Minibinder mutants against an ArnR1-like protein

The target was the ArnR1-like winged helix-turn-helix domain-containing protein from Methanocella.

Target sequence: MTSMSHGHDEPQEQLEHIFKCYCETGLTLATLAVVRRGASTISEARDNIASYTAEMMIVDEKKLARELEDLVRQGCVELKEGRYYITPKGKNLMFIMLKQWNKYVDAMNNLWGCYYGA

Starting binder sequence: SSDFIKEFKDLAREVKKKMKSGSLTLEEARELMKELIDLLEKEVDKGDEESIFHAQFLVNLAAFHIYKYMVKQGK

Every structure and outcome below was predicted by computer, and none was measured at the bench.

Mutant 1 introduced p.Phe8Trp and p.Glu50Asp into the starting binder, the first baseline. Phe8 had rested on target Ala54, while Glu50 paired with target Arg36 and touched Phe95. The pair was predicted to impair binding severely. No reliable complex emerged, leaving the cause unclear.

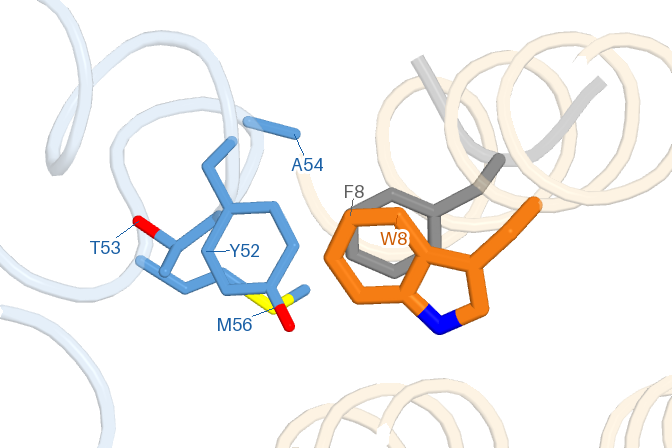
Binder p.Phe8Trp near target Tyr52, Thr53, Ala54 and Met56, with the old side chain gray, the new one orange and target residues blue. Here and below, any dashes link polar atoms that lie close in one sampled model; the text counts only contacts that most of the models share.

Mutant 2 carried p.Gln56Met and p.Leu61Ile. Gln56 had hydrogen-bonded to target Asn102, and Leu61 lay against target Tyr22, Thr53 and Met56. It ranked far worse, and its placement was uncertain. Methionine's lack of an amide or isoleucine's branching beside the backbone may have mattered.

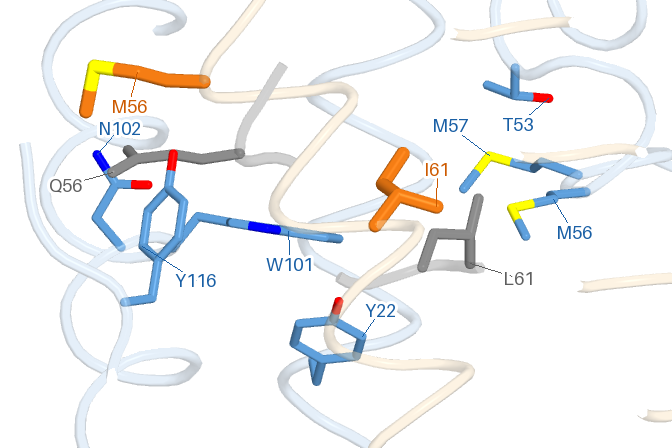
Binder p.Leu61Ile and p.Gln56Met with target Tyr22, Thr53, Met56 and Asn102.

Mutant 3 combined p.Leu26Glu, p.Phe64Val and p.Lys68Arg. Leu26 had no lasting contact, Phe64 touched target Leu15, Ile18, Phe19 and Trp112, and Lys68 met target Glu16 and Phe19. This was a large predicted gain and became the baseline. The binder shifted, placing Val64 against target Tyr22, Val105 and Met108. Arg68 kept Phe19 without the salt bridge, and Glu26 stayed clear. The smaller valine may have let the third helix settle differently, though no mutation was tested alone.

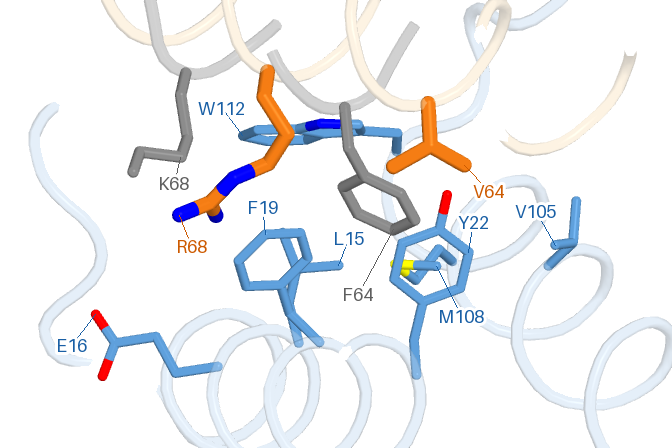
Binder p.Phe64Val and p.Lys68Arg among target Leu15, Glu16, Phe19, Tyr22, Val105, Met108 and Trp112.

Mutant 4 brought p.Leu61Met, p.Ala62Asp and p.Tyr67Asn. On the target, Leu61 had contacted Thr53, Met56 and Trp101, Ala62 touched Met56, and Tyr67 met Trp112, Cys114 and the Tyr115 backbone. It was expected to be a much weaker binder. The pose moved: Met61 added target Met57, Asp62 only grazed Met56, and Asn67 touched Met108 instead. Polar groups probably suited these greasy surfaces poorly.

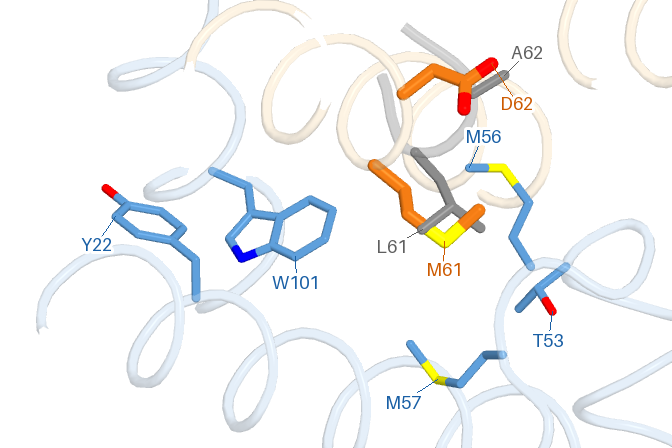
Binder p.Leu61Met and p.Ala62Asp beside target Thr53, Met56, Met57 and Trp101.

In mutant 5, the mutations were p.Phe8Gln, p.Asn60Val and p.Leu61Tyr. Phe8 had skimmed target Thr53, Ala54 and Met56. Asn60 hydrogen-bonded to target Asn102 beside Trp101 and Val105, and Leu61 sat against Thr53, Met56 and Trp101. The predicted loss was large, with no dependable pose. Valine could not supply the hydrogen bond, and tyrosine may have crowded leucine's site.

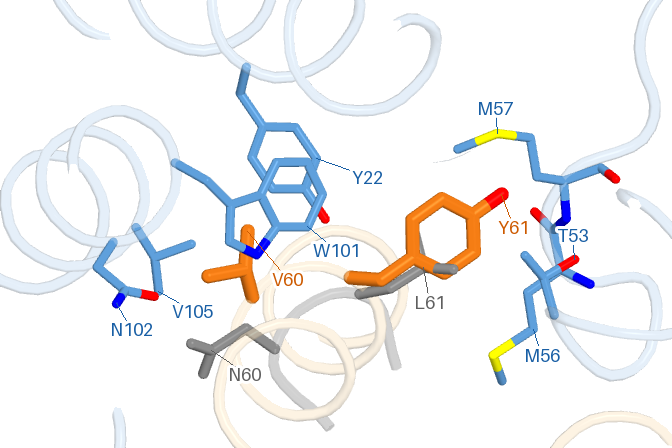
Binder p.Leu61Tyr and p.Asn60Val, overlaid on the baseline pose, with target Thr53, Met56, Trp101 and Asn102.

Mutant 6 made p.Lys42Glu and p.Lys75Gln, where neither lysine had consistently reached the target. It ranked worse. Gln75 brushed target Gln12, Glu42 stayed away, and binder Val64 lost target Val105. The contacts offered no clear explanation.

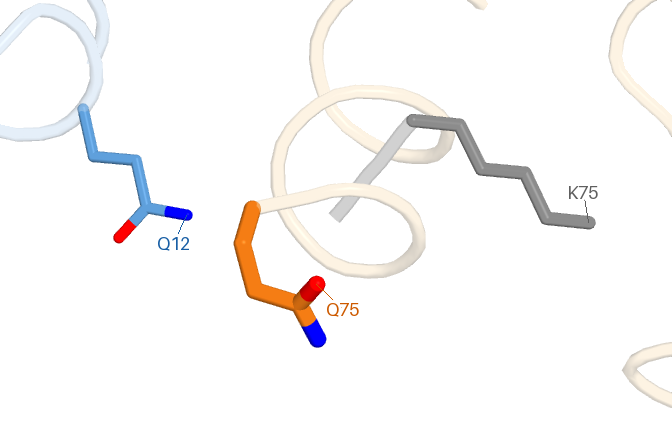
Binder p.Lys75Gln near target Gln12, with the baseline overlaid on the mutant pose.

Mutant 7 paired p.Phe8Met with p.Ser23Thr. Phe8 had only skimmed target Thr53, Ala54 and Met56, and Ser23 lay in a loop off the interface. The pair was predicted to improve binding and entered the baseline. Neither new residue steadily touched the target, but binder Lys9 gained target Tyr52 and Ala54, and binder Arg13 gained Ala54, while other contacts lapsed. The benefit was presumably indirect, perhaps a repositioning of the first helix.

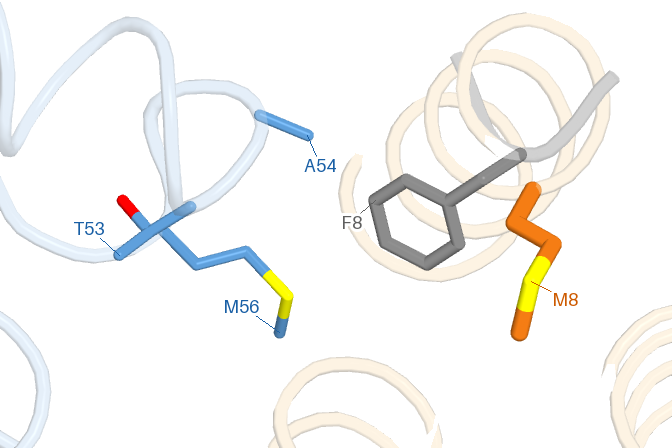
Binder p.Phe8Met near target Thr53, Ala54 and Met56.

Mutant 8 carried p.Lys9Arg, p.Phe57Leu and p.Met70Pro. Lys9 had hydrogen-bonded to the target Ser51 backbone, Phe57 nestled among target Gly26, Leu29, Ala30, Tyr52, Thr53 and Trp101, and Met70 touched target Trp112. It ranked far worse. Leu57 retained only Tyr52, Arg9 made glancing contact, and Pro70 lost its partner. Leucine probably underfilled the pocket, and proline may have disturbed the helix.

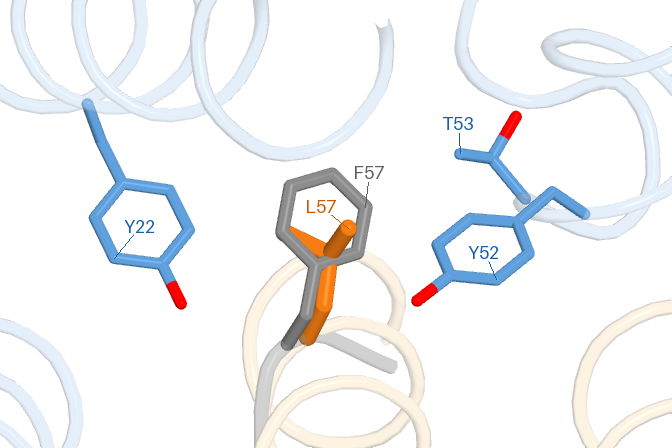
Binder p.Phe57Leu with target Tyr22, Tyr52 and Thr53, the baseline overlaid on the mutant pose.

For mutant 9, p.Asn60Gly and p.Ala63Trp replaced the asparagine bonded to target Asn102 and an alanine touching target Tyr116. A weaker binder was expected. Gly60 scarcely reached target Trp101 and Val105, while Trp63 met Val105 and Asn109. The added ring apparently did not make up for the lost contacts.

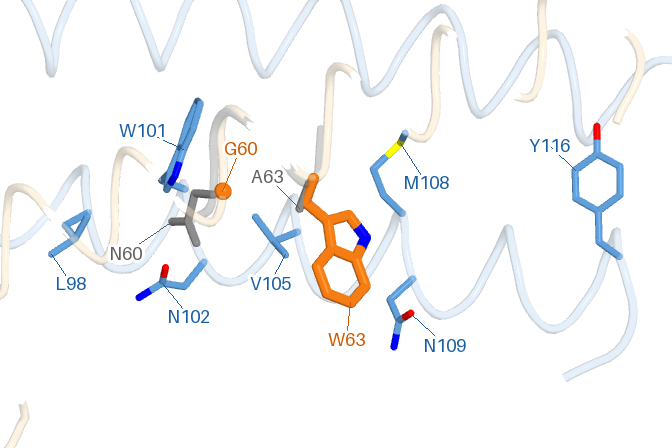
Binder p.Ala63Trp and p.Asn60Gly with target Trp101, Asn102, Val105, Asn109 and Tyr116.

Mutant 10 combined p.Glu50Asp and p.Tyr67Val. Glu50 had formed a salt bridge with target Arg37, and Tyr67 leaned on target Met108 and Trp112. The result was a large predicted loss. Asp50 switched to target Arg36, Val67 kept tyrosine's partners, and binder Lys9 lost its backbone bond to target Ser51. The shorter side chains may have seated the binder less well.

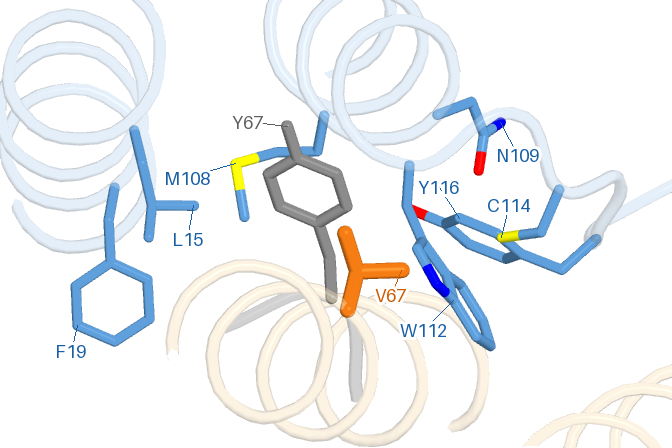
Binder p.Tyr67Val near target Met108 and Trp112.

Mutant 11 introduced p.Gln56Thr, p.Lys72Arg and p.Lys75Gln. Gln56 had touched target Leu98 and Asn102, Lys72 grazed target Glu16, and Lys75 was free. These were predicted to impair binding greatly. Arg72 gained a salt bridge to Glu16, but Thr56 kept only Leu98, and binder His54 lost its hydrogen bond to target Arg37. Threonine may have been too short.

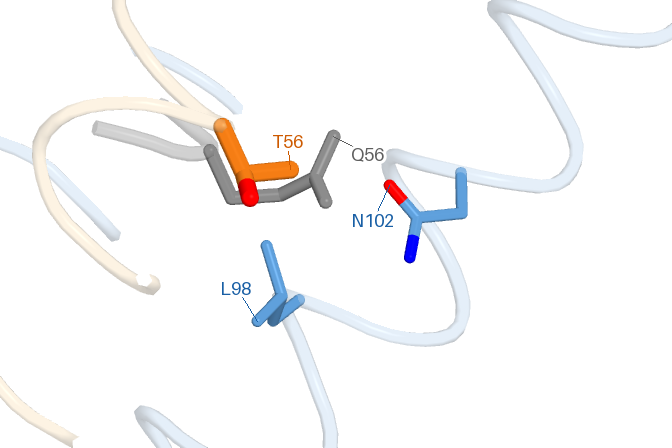
Binder p.Gln56Thr beside target Leu98 and Asn102.

Mutant 12 made p.Lys16Glu and p.Asn60Phe. Lys16 had hydrogen-bonded to the backbone of target Ala54 and Glu55, and Asn60 to target Asn102. It ranked far worse and could not be placed with confidence. Neither replacement could donate those side-chain hydrogen bonds, and glutamate may have repelled Glu55.

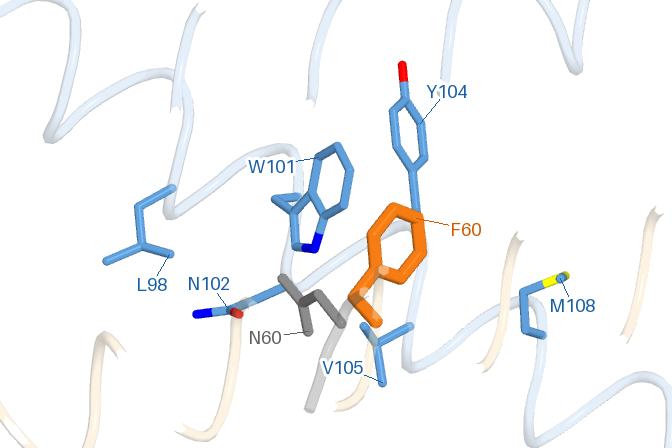
Binder p.Asn60Phe with target Trp101, Asn102 and Val105.

Mutant 13 carried p.Glu27Ala, p.His65Ala and p.Met70Leu. Glu27 had been off the interface, His65 rested on target Met56, and Met70 on target Trp112. It was expected to be a much weaker binder. Leu70 kept Trp112, whereas Ala65 hardly reached target Phe19 and Met56. Removing the histidine ring may have left a gap.

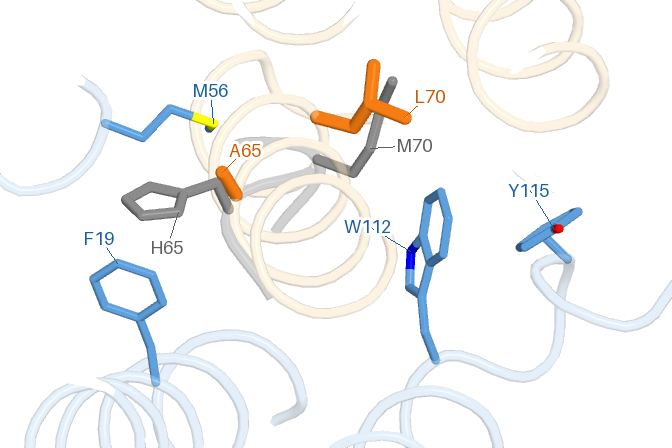
Binder p.His65Ala and p.Met70Leu with target Phe19, Met56 and Trp112.

In mutant 14, p.Glu26Leu and p.Val64Phe restored starting residues alongside p.Tyr67Lys. Glu26 had no steady partner, Val64 touched target Phe19 and Tyr22, and Tyr67 touched target Met108 and Trp112. The predicted loss was large. Leu26 reached target Trp112 and Tyr116, Phe64 spread to target Ile18, Val105 and Met108, and Lys67 bonded to target Asn109. However, binder Glu49 lost target Phe95 and binder His54 lost target Arg37, suggesting that local gains came at a cost elsewhere.

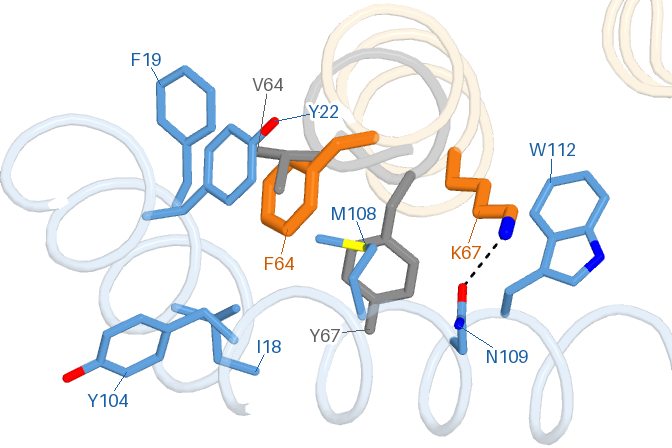
Binder p.Val64Phe and p.Tyr67Lys among target Ile18, Phe19, Tyr22, Met108, Asn109 and Trp112.

Mutant 15 brought p.Arg13Asn, p.Glu26Val and p.Leu61Gln. Arg13 had paired with target Glu55, Glu26 was unengaged, and Leu61 contacted target Thr53, Met56 and Trp101. It ranked far worse, with no trustworthy arrangement. Losing the salt bridge or putting an amide in a largely nonpolar site could have contributed.

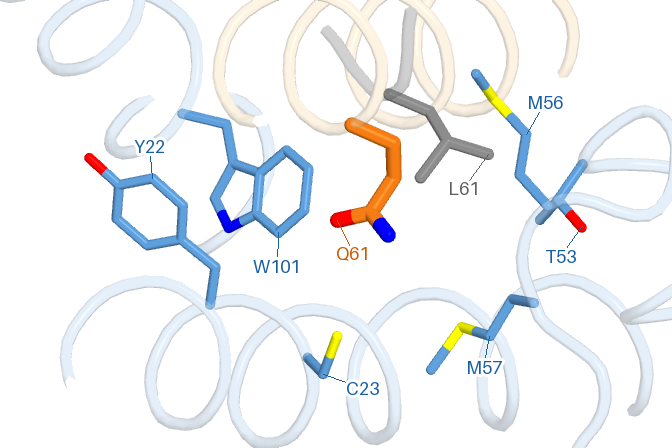
Binder p.Leu61Gln near target Thr53, Met56 and Trp101.

Mutant 16 paired p.Ile37Val with p.Ala63Leu, both at residues touching target Tyr116. This was predicted to impair binding. Val37 fell out of contact, Leu63 met target Val105 instead, and binder Met33 also lost Tyr116. The small cluster around that tyrosine seemed sensitive to side-chain size.

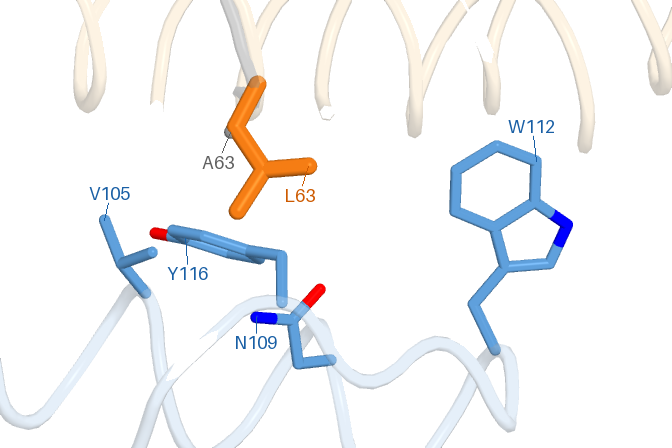
Binder p.Ala63Leu with target Val105 and Tyr116.

Mutant 17 combined p.Ile37Tyr, p.Glu50Gln and p.Asn60Tyr. The old residues had touched target Tyr116, paired with target Arg37 and hydrogen-bonded to target Asn102, respectively. A much weaker binder was expected. Tyr37 bonded to target Asn109, Gln50 merely leaned on target Arg36, and Tyr60 touched Asn102 without bonding. Giving up the charge pair and the amide bond probably outweighed the new contacts.

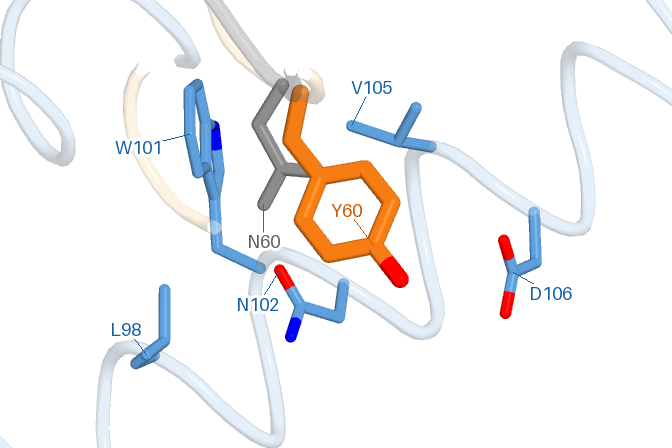
Binder p.Asn60Tyr beside target Trp101, Asn102 and Val105.

Mutant 18 carried p.Ala29Glu, p.Glu49Pro and p.His65Arg. Ala29 had no lasting contact, Glu49 touched target Phe95, and His65 touched target Met56. It was a large predicted loss, and no credible pose resulted. Proline may have distorted the third helix, or arginine may have suited Met56 poorly.

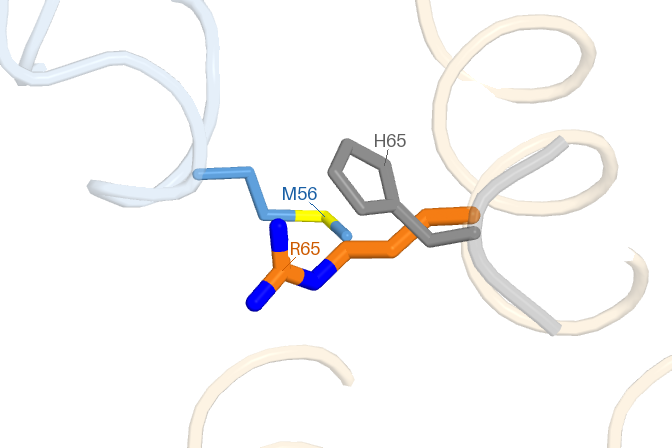
Binder p.His65Arg near target Met56, overlaid on the baseline pose.

The best design was mutant 7, carrying p.Phe8Met, p.Ser23Thr, p.Leu26Glu, p.Phe64Val and p.Lys68Arg. It ranked far better than the start, with a confidently predicted interface.

Final binder sequence: SSDFIKEMKDLAREVKKKMKSGTLTEEEARELMKELIDLLEKEVDKGDEESIFHAQFLVNLAAVHIYRYMVKQGK

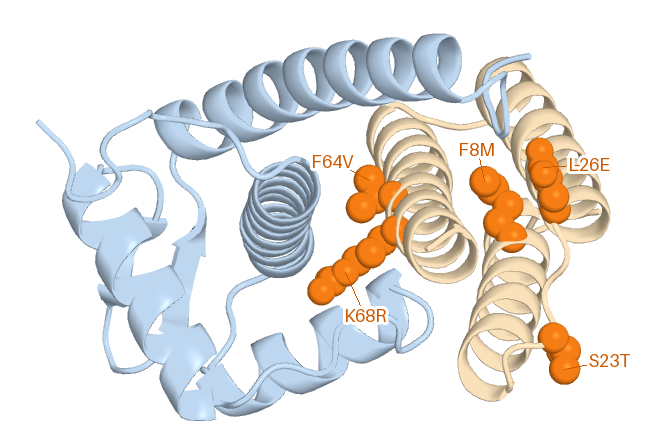
The final complex, with the target pale blue, the binder pale orange and side chains differing from the start as orange spheres.

Overall, the predictions favored a closely fitted third helix, although grouped mutations left individual contributions uncertain. Its nonpolar face used aromatic Phe53 against target Met94, Phe95 and Leu98, Phe57 in the pocket by target Tyr52 and Trp101, leucine at 61, and compact valine at 64 against target Phe19 and Tyr22. The rings of binder His65 and Tyr67 covered target Met56 and Trp112, while binder Met33, Ile37 and small Ala63 met target Tyr116.

The favored polar contacts were binder amides Gln56 and Asn60 at target Asn102, binder Glu50 and His54 at target Arg37, and binder Arg68 at target Glu16. Basic binder residues Lys9, Arg13 and Lys16 lined target Ser51 through Met56. The predictions argued against replacing Asn60 or Leu61, shrinking the interface rings, enlarging Ala63, putting proline in the third helix, or adding local contacts at the expense of established ones.